Engineer: The site mixes acidic side chains, aromatic rings and exposed loop backbone, with an arginine on a neighboring helix. How does a nanobody satisfy the charges and polar groups while covering the greasy parts? The target is an Opitutaceae protein annotated as polyketide cyclase / dehydrase and lipid transport.

Target sequence: MQTRLLTLTLAAPRATAFNFLADIENLPAWTGGLCEWVELHREGWWAYTALGELAVETKVDDIAGVIDLSLRHVSGWSLVIPLRVRSDGEGGALVHAACRQTAGLTDEHYERLFEALLTGLRELPAQLHPELAVA

Starting nanobody, numbered sequentially rather than by an antibody scheme: QVQLVESGGGLVQAGGSLRLSCGASGTSSKLFEMGWYRQASGKQRELVASISSGGFANYADSVKGRFTISRDNAKNTVYLQMNSLKPEDTAVYYCKAIFLAGRRRSEYWGQGTQVTVSS

Predicted structure:
């Protein structure tokens, strides 16, 4: 059982980064291709991912900068990705994520999950500041 | 039309092995997730194993270490290798497939194949 931490700094303001990551509809944009799309059903949000069809929940606290993303598969396993977003002190944001291996994930599949999330999070600066990048 | 064709069921003694197959045909939609469910007489249908588009396999606790799910993307087929079979594995086994066309989800079930494990 592994837990790996991801940390990155964004030029985007904290509020921009937090609101982007807290919105379940943005899951495909920052999960490195793991999530293809999400859909709101009567019983809640669902994500269509390389891991399968997953029920999605978030627990957010904007003041504390907390986004706890939970994904659950029908077979009973779940994945929790705690995200923390805070100011970097220079008008940008610092994002921490924990990627925890559950009992249902092999080491090989966990590596693929972690690499995808790392790739997706590394692309956030371009997604959040397209007009600043053009300048 | 989408067709799921199951094979490989039958009668086997406890401790034996069987291999189930489920081939999907009749669609250009993306095969998203396939799995095997089983229903014993008088019980609810339960998930046995599933395999996602990314190759992630999931198993019910009762079959972990004995059953292996796999897929052959070239043949659009999923397999369930069942080893160390027990009488409590006796059930009708159903193949289920989820297809995506863009955001449109479609779900199909096979006709079922009987697996009987004698002591």
């Amino acid at each position: 059982m592994q837990t790996r931490l991801l940390t990155l700094t964004l030029a985007a303001p904290r509020a921009t980064a937090f609101n982007f990551l807290a919105d379940i509809e943005n899951l495909p944009a920052w999960t490195g291709g793991l999530c293809e799309w999400v859909e709101l059903h009567r019983e809640g949000w669902w994500a269509y991912t390389a891991l399968g069809e997953l029920a999605v929940e978030t627990k957010v606290d904007d003041i504390a900068g907390v986004i706890d993303l939970s994904l659950r598969h029908v077979s009973g396993w779940s994945l929790v990705i705690p995200l923390r977003v805070r100011s970097d002190g220079e008008g940008g944001a610092l994002v921490h994520a924990a990627c925890r291996q559950t009992a249902g994930l092999t080491d090989e599949h966990y590596e693929r999950l972690f690499e995808a999330l790392l790739t997706g999070l590394r692309e956030l600066p371009a997604q959040l500041h397209p007009e600043l990048a053009v300048a | 039309q989408v067709q799921l064709v199951e094979s490989g069921g039958g009668l086997v003694q406890a401790g034996g092995s069987l291999r189930l197959s489920c081939g999907a045909s009749g669609t250009s939609s993306k095969l998203f997730e396939m799995g095997w469910y089983r229903q014993a007489s008088g019980k609810q249908r339960e998930l046995v194993a599933s395999i996602s588009s990314g190759g992630f396999a999931n198993y019910a606790d009762s079959v972990k270490g004995r059953f292996t799910i796999s897929r052959d993307n070239a043949k659009n087929t999923v397999y369930l290798q069942m080893n160390s079979l027990k009488p409590e594995d006796t059930a009708v086994y159903y193949c289920k497939a989820i297809f995506l066309a863009g955001r449109r989800r479609s779900e199909y079930w096979g006709q079922g194949t009987q697996v009987t494990v004698s002591s």

Analyst: All structures and outcomes here are computed, and none is confirmed by experiment. Initially, the binder's CDR1 meets target E36, Y48, E53 and H73. CDR2 lies against the target's A50 loop, W77 and the helix bearing H109 and R112, while CDR3 reaches target W37, Y48 and E53. Each variant is built on the best design so far, the incumbent.

Engineer: Which binds more tightly, the starting design or S52Y+N58I in CDR2?

Analyst: The starting design, by a wide predicted margin. Binder S52 hydrogen-bonds to the backbone of target A50 and sits against L51, while binder N58 hydrogen-bonds to target W77. The variant has no reliable pose, so crowding by tyrosine and loss of the amide are both only possibilities.

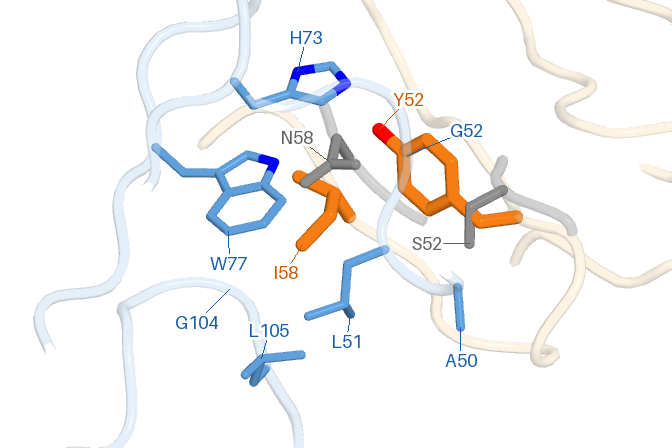
S52Y+N58I near target A50, L51, H73 and W77, with old side chains gray, new ones orange and target residues blue. In every panel, a dashed line is a polar contact in that particular model; only those that persist from model to model count as bonds in the text.

Engineer: Does S52I+F56G bind more tightly than the incumbent?

Analyst: No, it is predicted to bind far less tightly, and it cannot be placed with confidence. Isoleucine lacks serine's hydroxyl, and glycine removes the CDR2 ring that covers target A50, L51, H109 and R112. Either loss could be responsible.

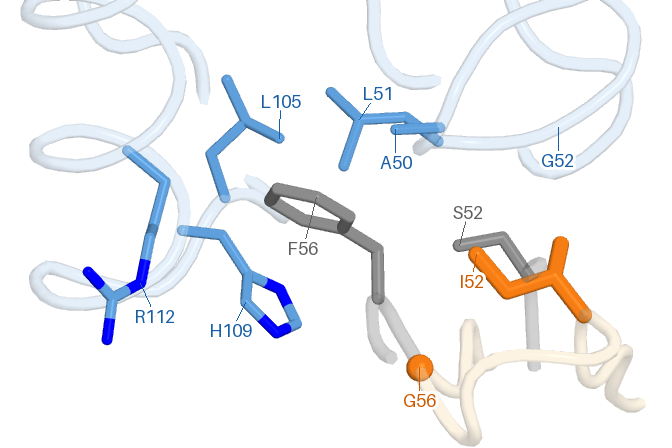
S52I+F56G beside target A50, L51, H109 and R112.

Engineer: How does R103K+R105T, in CDR3, fare?

Analyst: Much worse, in the prediction. Binder R103 rests on target W37, which lysine only grazes. Threonine at 105 keeps contact with target Y48 and hydrogen-bonds to E39, but gives up arginine's salt bridge to E53. Binder E33 also loses its hydrogen bond to target H73, while binder N58 gains one. No single change can take the blame.

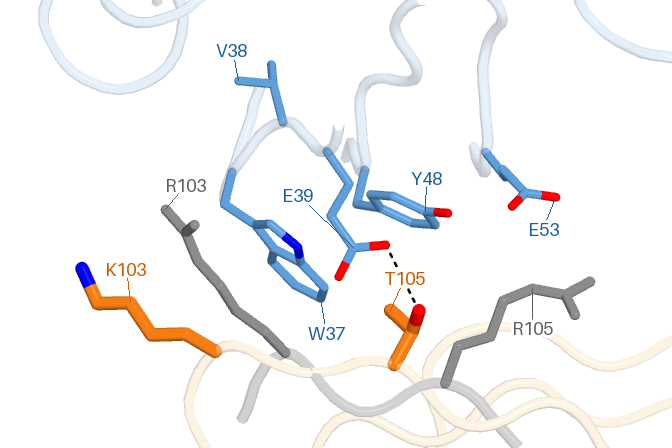
R103K+R105T with target W37, E39, Y48 and E53.

Engineer: Is G54D+N58Q, in CDR2, a better binder than the incumbent?

Analyst: Yes, it is predicted to be better, and it becomes the incumbent. Binder G54 offers only backbone hydrogen bonds, whereas aspartate adds a salt bridge to target R112, and its backbone bonds to H109. Binder Q58 still lies against target H73, S75 and W77, without asparagine's hydrogen bond to W77. The new charge pair is a plausible cause, though the substitutions arrive together.

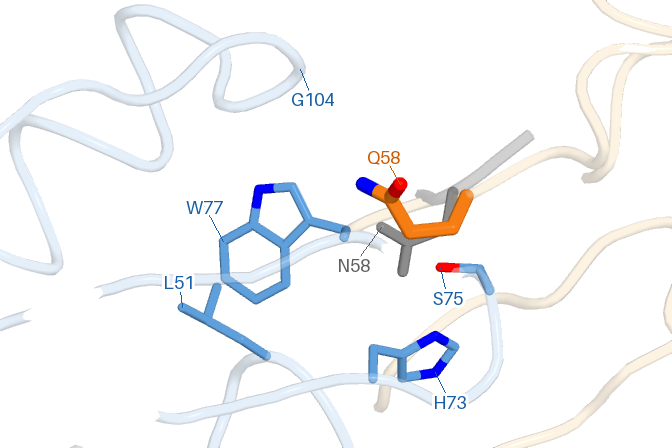
N58Q among target H73, S75 and W77.

Engineer: Does F32Y, in CDR1, hurt binding?

Analyst: No, predicted binding is essentially unchanged, so F32 stays. Both rings lie against target Y48, G52 and E53. Tyrosine adds hydrogen bonds to the backbone of target T49, G52 and E53, which may merely repay the cost of taking its hydroxyl out of water.

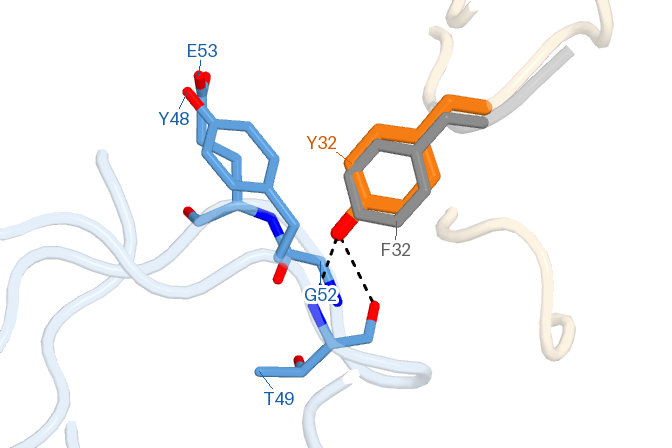
F32Y against target Y48, T49, G52 and E53.

Engineer: Between D54Y and the incumbent, which binds more tightly?

Analyst: The incumbent is expected to. Tyrosine keeps contact with target A50 and R112 and reaches L34, but forfeits the salt bridge to R112 and the backbone bonds to the helix. This suggests that opposite charge suits the target's arginine better than extra bulk does.

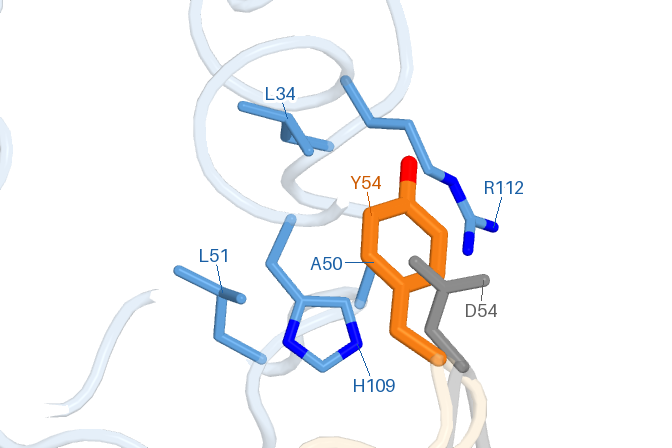
D54Y near target L34, A50, H109 and R112.

Engineer: Does G55D, next door, tighten binding?

Analyst: No, the modelled binding is about as tight, and the incumbent stands. Like glycine, aspartate only brushes target H109, so its charge finds no partner. Binder D54 loses a backbone hydrogen bond to target R112 at no evident cost.

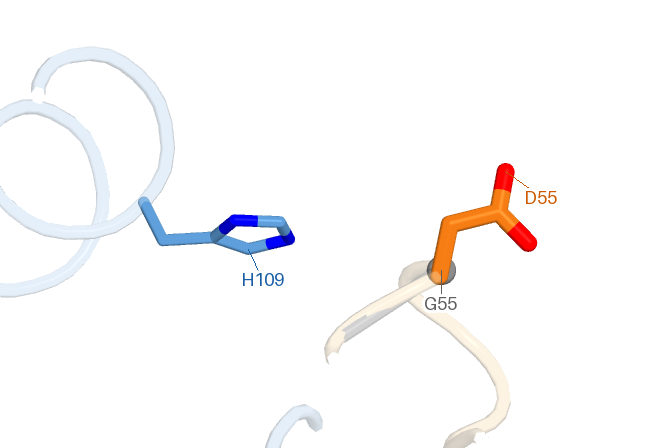
G55D beside target H109.

Engineer: How does Q58M compare?

Analyst: About equally, by prediction, so Q58 remains. Methionine keeps the contacts with target H73 and W77 and drops the one with S75. The two side chains are similar in length, and a polar tip seems optional against these rings.

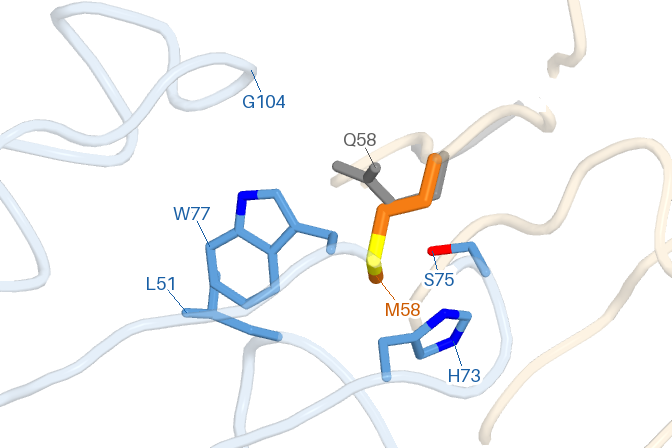
Q58M with target H73, S75 and W77.

Engineer: Is E33H+R105M an improvement?

Analyst: No, it is predicted to be a far poorer binder, with no dependable pose. Binder E33, in CDR1, hydrogen-bonds to target H73 and the backbone of E53, despite lying near E53's negative charge. Histidine may not reproduce those bonds, and methionine cannot make binder R105's salt bridge to target E53. The two effects cannot be separated.

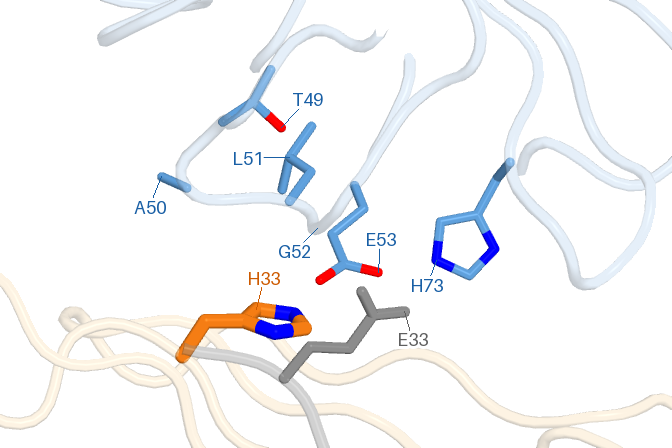
E33H near target G52, E53 and H73.

Engineer: Does S52F+R103T hurt binding?

Analyst: Yes, predicted binding suffers badly, and no convincing complex emerges. Phenylalanine puts a large ring where serine bonds to the target's A50 backbone, and threonine shortens the side chain resting on target W37. Position 52 looks suspect, but it has not changed alone.

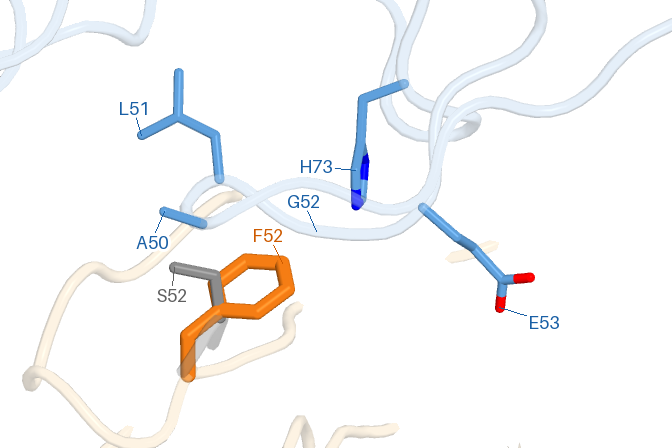
S52F beside target A50, L51 and G52.

Engineer: Which is the tighter binder, R105P or the incumbent?

Analyst: R105P, according to the prediction, and it is carried forward. Arginine contacts target Y48 and forms a salt bridge with E53, whereas proline nestles against both W37 and Y48. Binder F32 also shifts from target G52 and E53 toward E36. Proline's ring suits aromatic faces and may stiffen CDR3. Since the salt bridge is dispensable here, its loss alone is a weak explanation for the earlier setbacks involving 105.

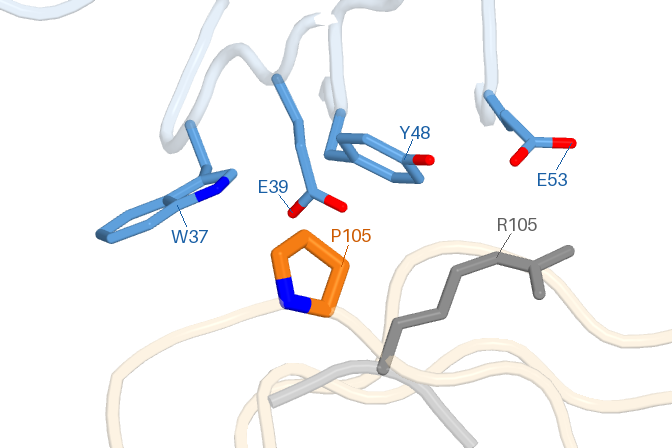
R105P with target W37, E39, Y48 and E53.

Engineer: Does E33T bind more tightly than this new incumbent?

Analyst: No, far less tightly in the model. Threonine touches and hydrogen-bonds to target E53, but glutamate's bonds to H73 and the E53 backbone disappear, as does the backbone bond between binder D54 and target A50. This lone substitution suggests that glutamate's reach and carboxylate matter, even near another acid.

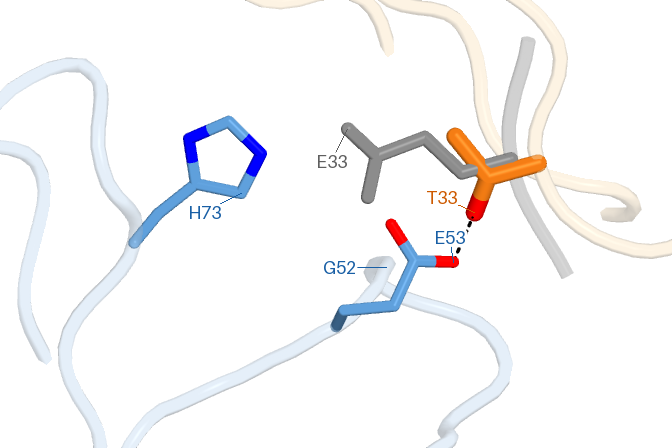
E33T beside target G52, E53 and H73.

Engineer: How does F32N+F56R fare?

Analyst: Far worse, as computed, and its pose is uncertain. Binder F32 now covers target E36 and Y48, while binder F56 fits among target L51, W77, G104, L105 and H109. Replacing both rings with polar groups probably sacrifices nonpolar packing, and arginine could also be repelled by target R112.

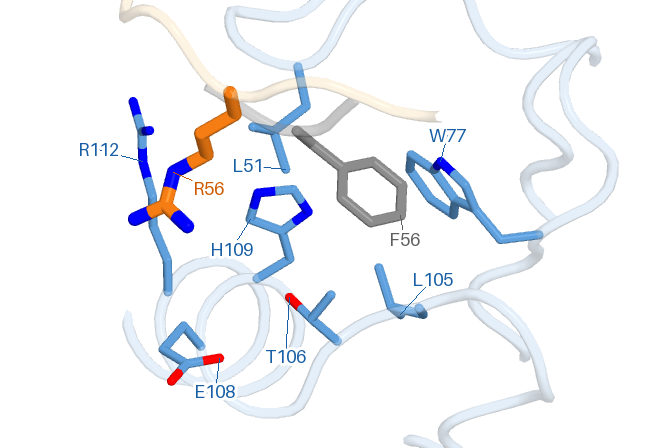
F56R among target L51, W77, L105, H109 and R112.

Engineer: Is G55P a better binder?

Analyst: No, the two are predicted to be on par, and glycine is kept. Proline's backbone gains a hydrogen bond to target H109, while binder D54 loses its backbone bonds to H109 and R112. The contacts seem to be redistributed without net benefit.

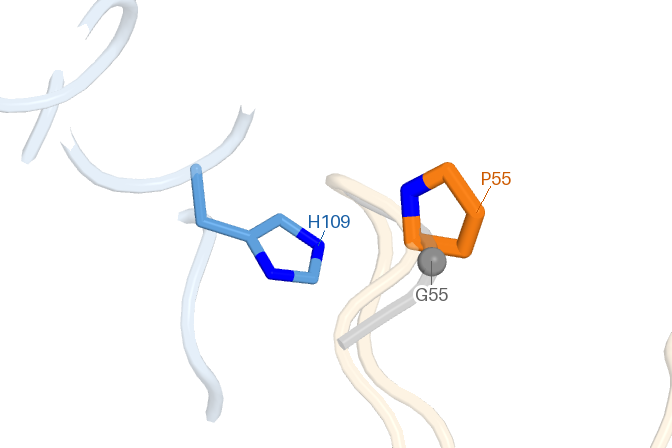
G55P next to target H109.

Engineer: Does F32M weaken binding?

Analyst: No, expected binding hardly moves, and the incumbent is retained. Methionine covers target E36 and Y48, as phenylalanine does, and adds T49. Together with the tyrosine result, this suggests that position 32 accepts various sizeable, mostly nonpolar side chains.

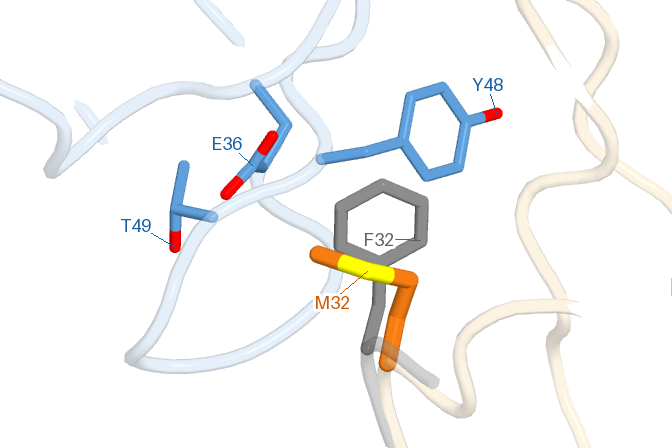
F32M against target E36, Y48 and T49.

Engineer: Set E33H+S52N against the incumbent: which binds more tightly?

Analyst: The incumbent, with a large predicted lead. The variant lacks a trustworthy pose. It alters both binder residues whose side chains are positioned to bond to the target's A50 to E53 stretch. Histidine and asparagine can form hydrogen bonds, but perhaps not with the geometry of glutamate and serine.

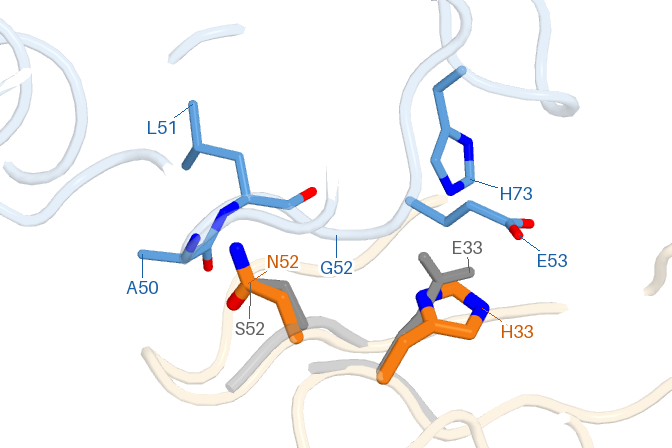
E33H+S52N laid onto the earlier design's pose, near target A50, L51, E53 and H73.

Engineer: Does F32G+S52E give tighter binding?

Analyst: No, the prediction is far weaker binding, again without a credible pose. Glycine strips away the packing on target E36 and Y48, and glutamate brings length and charge to serine's place beside target A50 and L51. Either could disrupt the fit.

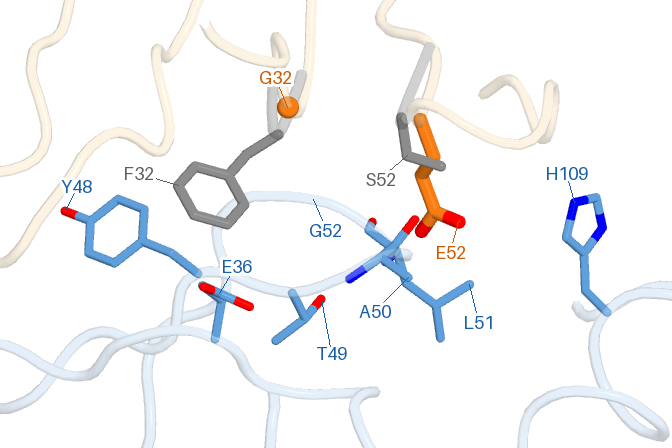
F32G+S52E laid onto the earlier design's pose, near target E36, Y48, A50 and L51.

Engineer: How does G55T+R104G fare?

Analyst: Better, by prediction, and it becomes the incumbent. Threonine at binder 55 barely reaches target H109, much like glycine. Binder R104, in CDR3, gives up a salt bridge to target E39, and its replacement only skims W37. These contacts do not explain the gain. Glycine might ease the turn before binder P105, but neither substitution is tested alone.

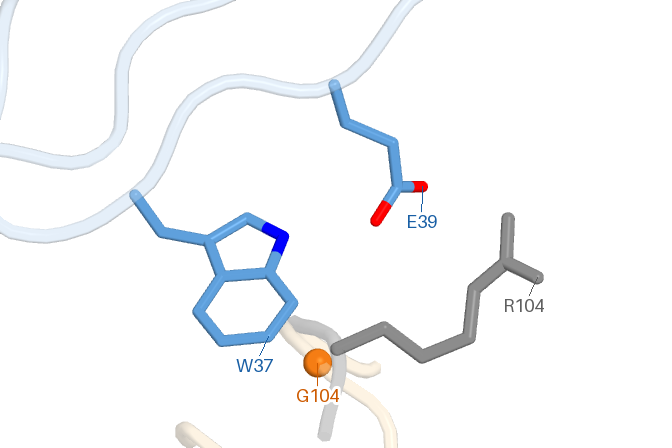
R104G near target W37 and E39.

Engineer: Which design is best overall?

Analyst: That one, carrying G54D+G55T+N58Q+R104G+R105P. It is predicted to bind far better than the start, with a confidently modelled interface.

Final sequence: QVQLVESGGGLVQAGGSLRLSCGASGTSSKLFEMGWYRQASGKQRELVASISSDTFAQYADSVKGRFTISRDNAKNTVYLQMNSLKPEDTAVYYCKAIFLAGRGPSEYWGQGTQVTVSS

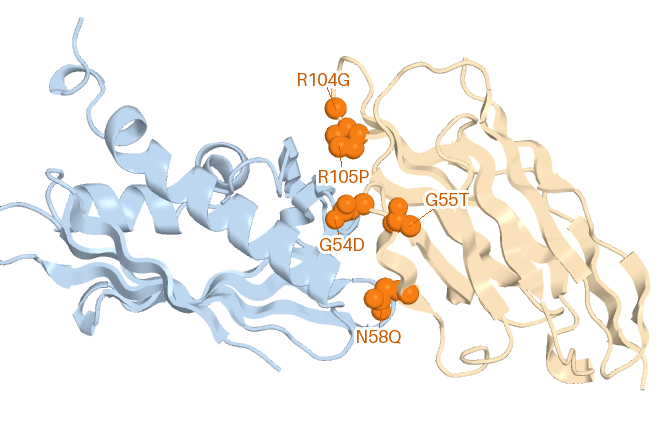
The whole final complex, with the target pale blue, the binder pale orange and side chains that differ from the start as orange spheres.

Engineer: What does this target want from a binder?

Analyst: The predictions favor polar anchors on the target's loop backbone, flanked by nonpolar packing. Keep glutamate at binder 33 for target H73 and the E53 backbone, and a small hydroxyl at binder 52 for the A50 backbone. They also favor aspartate at binder 54 opposite target R112, phenylalanine at 56 against target L51, W77 and the helix, and proline at 105 against target W37 and Y48.

There is more freedom elsewhere in the binder. Position 32 accepts phenylalanine, tyrosine or methionine, 58 accepts glutamine or methionine, and 55 tolerates varied side chains. In the final model, binder K30 and K96 pair with target E36 and E53, though neither is varied, while the arginine salt bridges from binder 104 and 105 appear expendable.

The predictions argue against shortening binder E33 or trading D54's charge for bulk. They also discourage enlarging S52 or removing F56's ring, although that evidence comes entirely from paired substitutions.